Scientist: The site on this target, the bacterial molybdopterin synthase sulfur carrier subunit, mixes exposed hydrophobic side chains with arginines and glutamates. How does a small helical binder cover the greasy parts while satisfying the charges beside them?

The target is: MGLNLIKVKVYSILTLKKILGQREFEVSIPPGSTVKDLLFWMINKWGDKLTRHLFTPGSNSLLPHIRLMVNGRSIEFLNGVETILQDGDEFLMLPIVSGG

The starting binder, 69 residues long, is: GPLTAEELDELVDEIIKAILVEFYKANPDPVKKLDDEDATPETKKKIPSSERKLYQIIMSLIKKNKELQ

Backbone model:
């Protein structure tokens, strides 16, 4: 079937929306791409200011106050950053506010 | 006067922030209770409905904000 790329809708709120400058945008990536691949695509575009907000310095480990959701499911309930994305997926980056 | 687009967008984020604060007060670690020994990896991937409801509320606010622009 036709396309070599899938399209994922990305949504941002709060601090992440301010870093990205957009509440929603669409990313075209190869079929079989994972959440990790999407995160690196975004880091290539927004650079260090996004990296510092998502990852522990010097590592590929997500900061504990960031929750990533695919179609309303936290990736913790899926396959983590290795979760495979599908065409039409909705990706929400959810900063956990306050230490509560 | 009526809200500007920027003011409406900021209000939507303030509402989302308040919802998140209340959700994580009531659910400090929504994943921590999935360590049941009898649960399979596939069963542990079946998502609690409370997190899906949070997502639906957030997405409805984002989409309503877009409609009002």
């Amino acid at each position: 079937m036709g396309l070599n790329l899938i399209k994922v809708k990305v949504y941002s709120i709060l601090t992440l929306k301010k870093i990205l400058g957009q509440r929603e945008f669409e990313v075209s990536i190869p079929p079989g791409s994972t959440v990790k691949d999407l995160l690196f695509w975004m880091i290539n575009k927004w650079g260090d200011k996004l990296t510092r907000h998502l990852f522990t310095p010097g590592s590929n480990s997500l900061l504990p106050h960031i929750r990533l959701m695919v179609n309303g499911r936290s990736i913790e309930f899926l396959n983590g950053v290795e979760t495979i994305l599908q065409d039409g997926d909705e990706f929400l980056m959810l900063p956990i506010v306050s230490g509560g | 006067g009526p809200l500007t687009a920027e003011e409406l967008d900021e209000l939507v984020d303030e509402i989302i922030k308040a919802i998140l604060v209340e959700f994580y007060k009531a659910n400090p670690d929504p994943v921590k209770k999935l360590d049941d020994e009898d649960a399979t990896p596939e069963t542990k991937k079946k998502i609690p409905s409370s997190e899906r409801k949070l997502y639906q509320i957030i997405m409805s606010l984002i989409k309503k904000n877009k409609e009002l622009q």

Colleague: The structures and outcomes here all come from prediction, and no binding has been measured. Each step is compared with the reference, the best design so far, and every swap is in the binder.

Scientist: Take D9Q+Y55L+K63V. D9 forms salt bridges with target K17 and R23, and K63 with target E90. Y55 lies against target M69, N71, G72 and L92 and hydrogen-bonds to E90.

Colleague: This is predicted to diminish binding severely, and the starting design remains the reference. The model cannot place the binder reliably, so there are no new contacts to read. Losing salt bridges and a broad aromatic surface together could explain it, but the swaps cannot be separated.

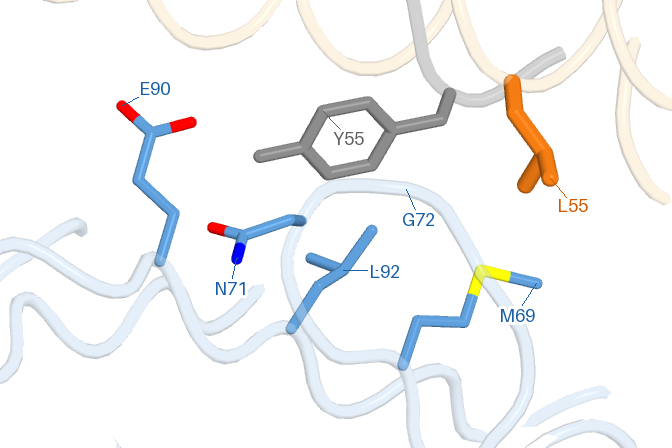
Y55L beside target M69, N71, G72, E90 and L92, with the old side chain gray, the new one orange and target residues blue. The close-ups each come from a single predicted structure, whose polar contacts are dashed; the description keeps to bonds found in a majority of the models.

Scientist: What about I47M? I47, in the binder's third helix, only grazes target F77.

Colleague: The modelled interface is about as good as before, so the swap is dropped. Methionine reaches target G72 and R73, but elsewhere binder Y24 loses its hold on target R67 and I96. The gains and losses may simply cancel.

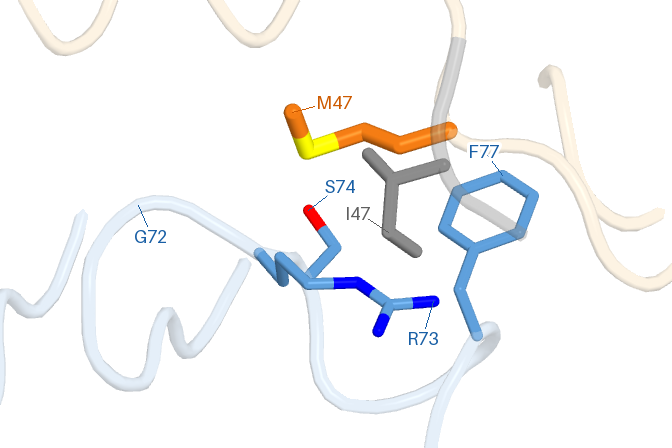
I47M with target G72, R73, S74 and F77.

Scientist: And D9N alone? That takes the first-helix carboxylate paired with target K17 and R23.

Colleague: Predicted binding hardly moves, and the reference stands. Asparagine hydrogen-bonds to R23, while binder D13 picks up a salt bridge to target K17. The charge at position 9 seems dispensable when another acid is nearby.

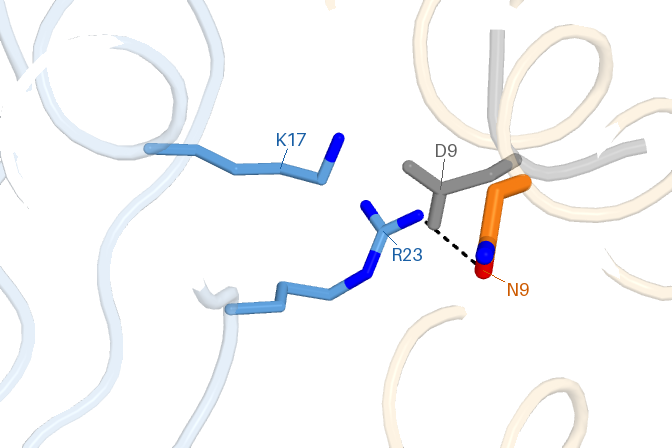
D9N with target K17 and R23.

Scientist: Next is L20F+K25S+R52K. L20 rests on target L94, and K25 has no lasting partner. R52 hydrogen-bonds to the backbone of target N71, close to the like charge of target R73.

Colleague: The modelled interface deteriorates sharply, and none is kept. F20 touches target L14, L94, P95 and I96, while S25 and K52 make no stable contact. The ring may be too bulky, or the lost arginine hydrogen bond may matter. Either way, touching more residues does not guarantee a better fit.

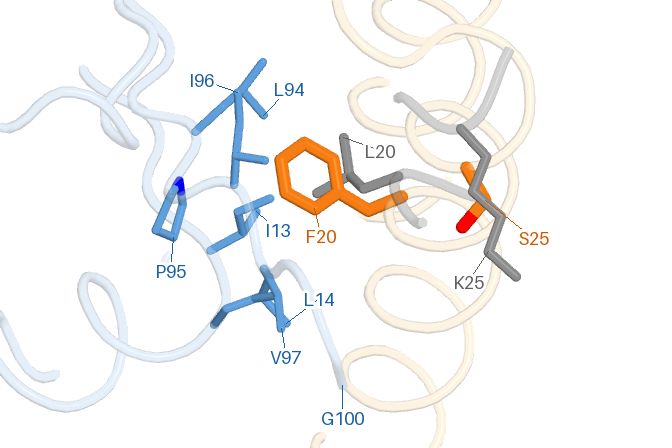
L20F+K25S, with target residues including L14, L94, P95 and I96.

Scientist: How about P48Q? The proline sits in the third helix, against target F77.

Colleague: It is predicted to boost binding, and this becomes the reference. Glutamine still lies against F77. The small rearrangements along the first helix also appear with D9N, so the contacts do not explain the gain. Proline lacks a backbone NH, and replacing it may let the helix settle better.

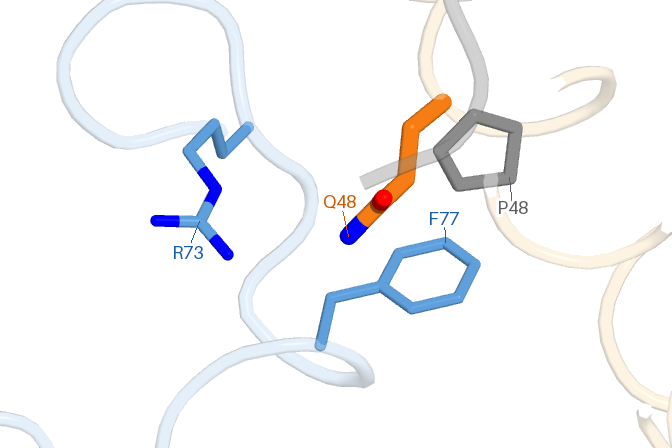
P48Q with target R73 and F77.

Scientist: Then E51N+Y55L+M59F. E51 touches target M69, Y55 covers the patch from target M69 to L92, and M59 meets target Y11.

Colleague: Here the modelled interface deteriorates drastically, again with no trustworthy placement, and the set is discarded. Both designs with that result share Y55L. I suspect that branched leucine cannot replace a flat ring on this patch, although the swap never appears alone.

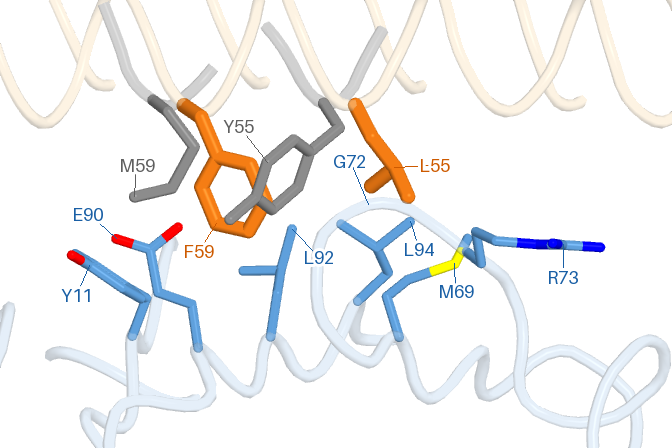
Y55L and M59F, with target residues including Y11, M69, G72 and L92.

Scientist: Consider D13K+I47V+N65A. D13 pairs with target K17 and R23, I47 contacts target F77, and N65 brushes R23.

Colleague: Predicted binding is greatly diminished, so the reference stays. K13 loses the salt bridges and just skims target L14. V47 keeps F77, though binder K44 loses it, and A65 remains marginal. Charge reversal is the likeliest cause, since it puts a lysine beside basic target residues, but the other swaps may contribute.

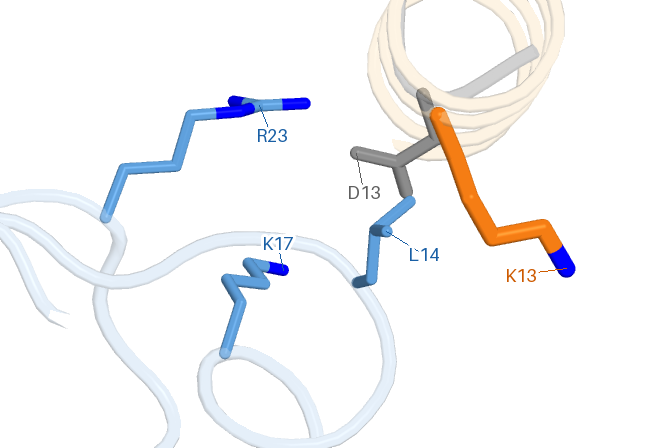
D13K with target L14, K17 and R23.

Scientist: What does I16F do? I16, in the first helix, lies against the target loop residues I13 and L14.

Colleague: It leaves predicted binding essentially level and is not adopted. The ring keeps both neighbours and adds target R23. Apparently there is room here, but little reward for filling it.

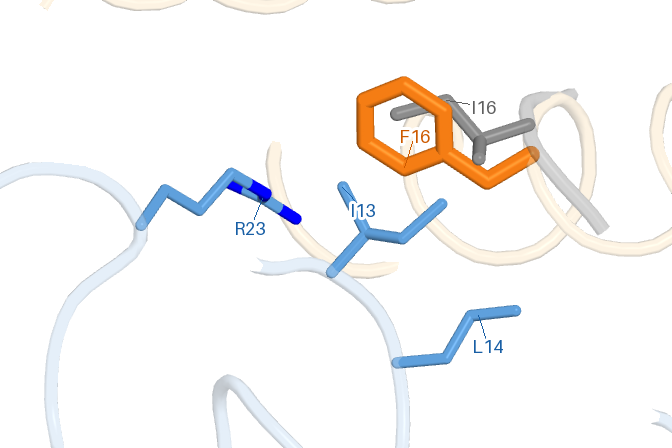
I16F with target I13, L14 and R23.

Scientist: And V21A, where the valine makes only glancing contact with target V97?

Colleague: The modelled interface holds steady, and we keep valine. Alanine makes a similarly faint contact, which suggests that this position is peripheral.

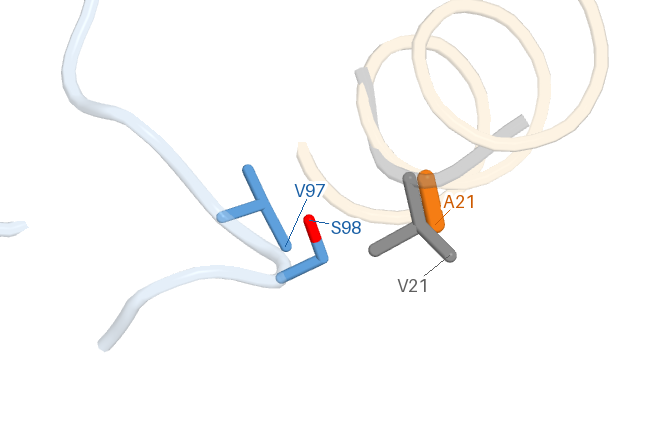
V21A with target V97 and S98.

Scientist: Now R52E+L54T+I62V. R52 sits near target R73, L54 lightly touches target L94, and I62 contacts target Y11 and R23.

Colleague: The combination is predicted to diminish binding and is set aside. E52 only grazes target G72, forming no salt bridge with R73. T54 has no consistent contact, and V62 keeps Y11 but loses R23. Thinner hydrophobic coverage may outweigh any relief from repulsion.

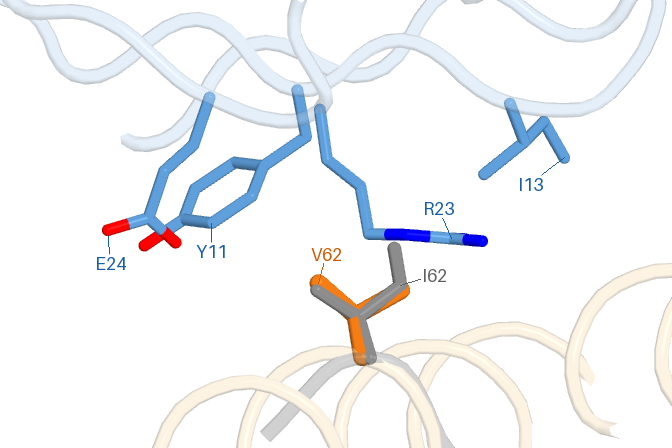
I62V with target Y11, I13, R23 and E24.

Scientist: Back at position 48, what about Q48I? The glutamine leans on target F77.

Colleague: No real change in binding is predicted, so glutamine stays. Isoleucine touches both R73 and F77 on the target. A polar and a hydrophobic side chain doing equally well fits the idea that the earlier gain comes from removing proline.

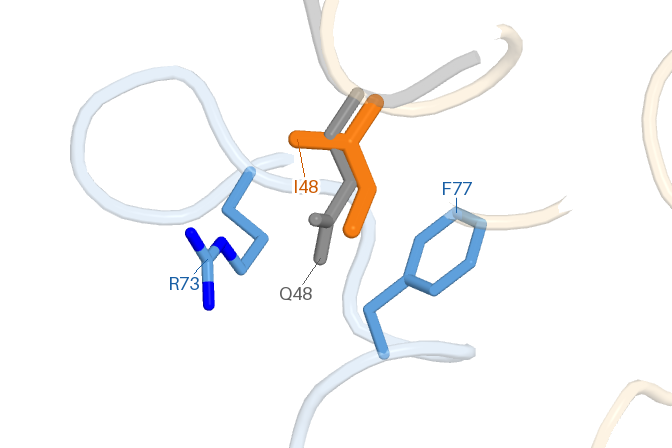
Q48I with target R73 and F77.

Scientist: Take V31N, in the second helix, where the valine contacts target E76.

Colleague: The modelled interface neither improves nor deteriorates appreciably, and the reference is unchanged. Asparagine hydrogen-bonds to the backbone of target L63, P64 and I66, while binder Y55 loses target M69. Those new bonds may only repay the cost of shedding water and loosening contact elsewhere.

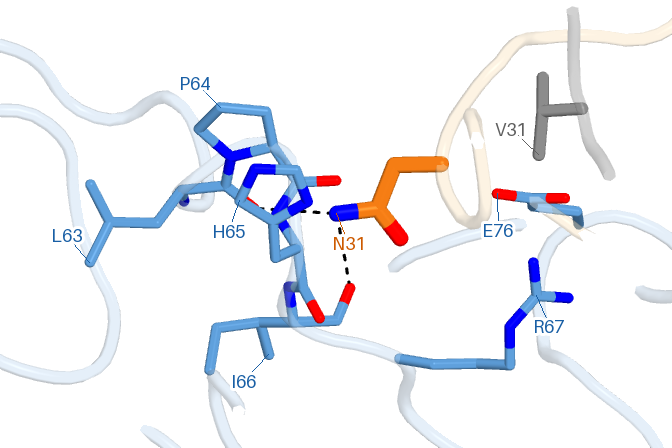
V31N, with the old binder overlaid on the new pose, near target L63, P64, I66 and E76.

Scientist: Next comes I16D+K44R+Y55F. I16 touches target I13 and L14, and K44 touches target F77. Y55 covers its usual patch and hydrogen-bonds to target E90.

Colleague: The modelled interface improves, and all three enter the reference. D16 and R44 keep their predecessors' neighbours. F55 retains M69, N71, G72 and L92 without the hydrogen bond, suggesting that the ring matters more than the hydroxyl. Binder L20 also gains target I13, and binder I58 gains L92. Aspartate may suit the nearby basic residues, but no single swap can take the credit.

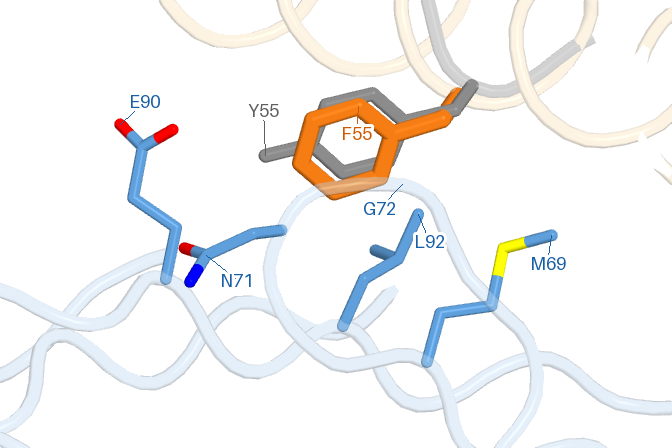
Y55F with target M69, N71, G72, E90 and L92.

Scientist: What of F23H+E51D+N65H? Binder F23 has no regular partner. E51 now touches target M69 and hydrogen-bonds to target S74, and N65 brushes target R23.

Colleague: Together they are predicted to boost binding, giving a new reference. D51 keeps M69 and a hydrogen bond to S74, and adds a salt bridge with target R67. H65 lies against R23 and hydrogen-bonds to it, while H23 just reaches R67. Better engagement of these arginines is a plausible reason, though each swap's share is unknown.

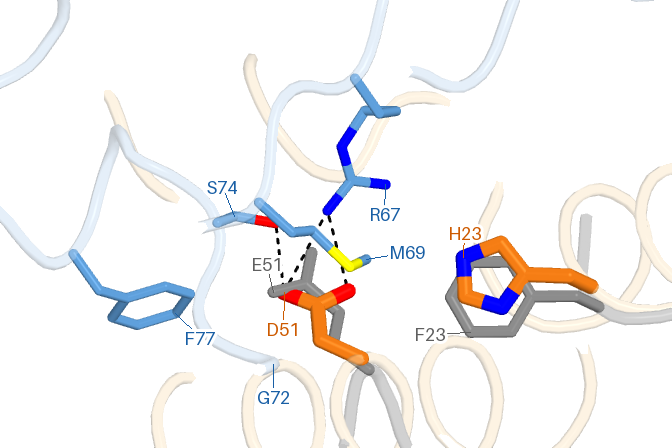
E51D and F23H, with target residues including R67, M69 and S74.

Scientist: And A5P+T43A+S60G? None of those residues has a persistent target contact.

Colleague: Predicted binding is much the same, and they are not carried forward. The replacements make no lasting contact either, so these positions probably contribute little to recognition.

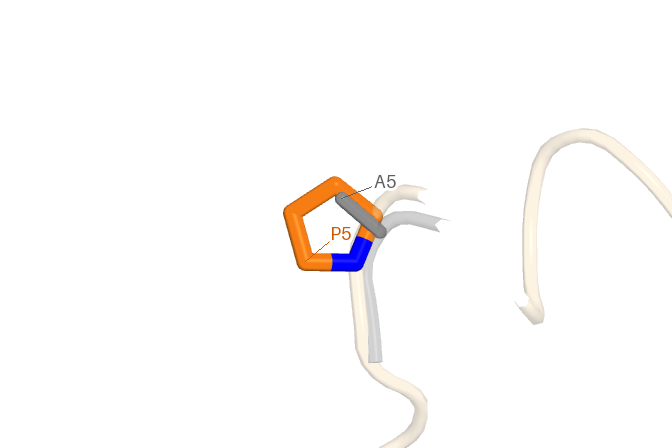
A5P, with no target residue close enough to be drawn.

Scientist: Then Y24D+P30V+L54F. Binder Y24 grazes target R67 and V97, P30 grazes R67, and L54 now rests on target L94.

Colleague: The modelled interface deteriorates, so the reference holds. D24 and V30 are only marginally in contact with R67. F54 reaches target M69 as well as L94, and binder D16 gains a salt bridge to R23. However, binder L20 loses target I13 and L94, and binder V31 loses E76. The larger ring may crowd L20 away, although removing the tyrosine could also matter.

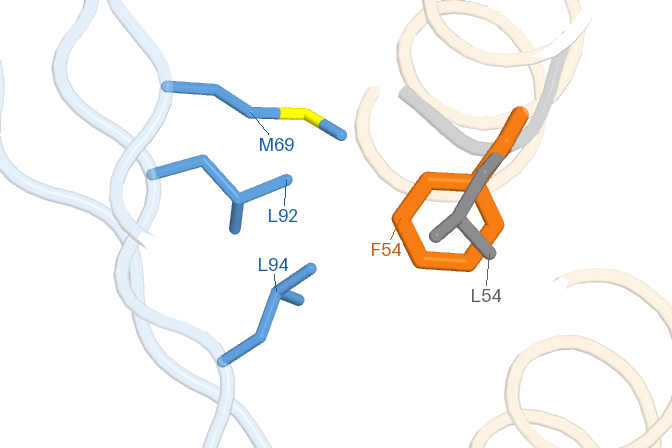
L54F with target M69, L92 and L94.

Scientist: Which design comes out best overall?

Colleague: The one carrying I16D+F23H+K44R+P48Q+E51D+Y55F+N65H. Its modelled interface is confidently placed and greatly improved over the start.

Its sequence is: GPLTAEELDELVDEIDKAILVEHYKANPDPVKKLDDEDATPETRKKIQSSDRKLFQIIMSLIKKHKELQ

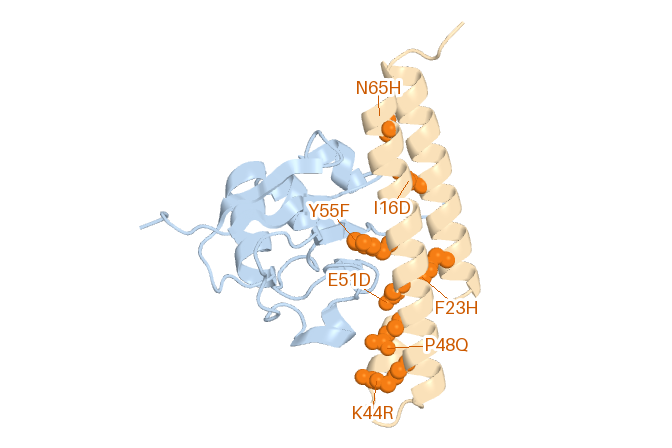
The whole final complex, with the target pale blue, the binder pale orange and side chains that differ from the start as orange spheres.

Scientist: So what does this target want from a binder?

Colleague: The predictions favor a hydrophobic centre with polar partners around it. Binder position 55 appears to need an aromatic ring over target M69, N71, G72 and L92, with the hydroxyl optional. Binder L20, L54, I58, M59 and I62 supply medium-sized hydrophobic side chains across target Y11, I13, L92 and L94. Binder L34, R44, I47 and Q48 surround target F77, and at 48 either glutamine or isoleucine does better than proline.

Around that centre, they favor an acid at binder 13 and an acid or asparagine at 9, facing target K17 and R23. The best design also pairs D51 with target R67, H65 with target R23, and K66 with target E24.

They argue against leucine at 55, lysine at 13, phenylalanine at 20 or 54, and smaller side chains at 54 and 62. Each of those warnings comes from a combination of swaps, so each remains an inference.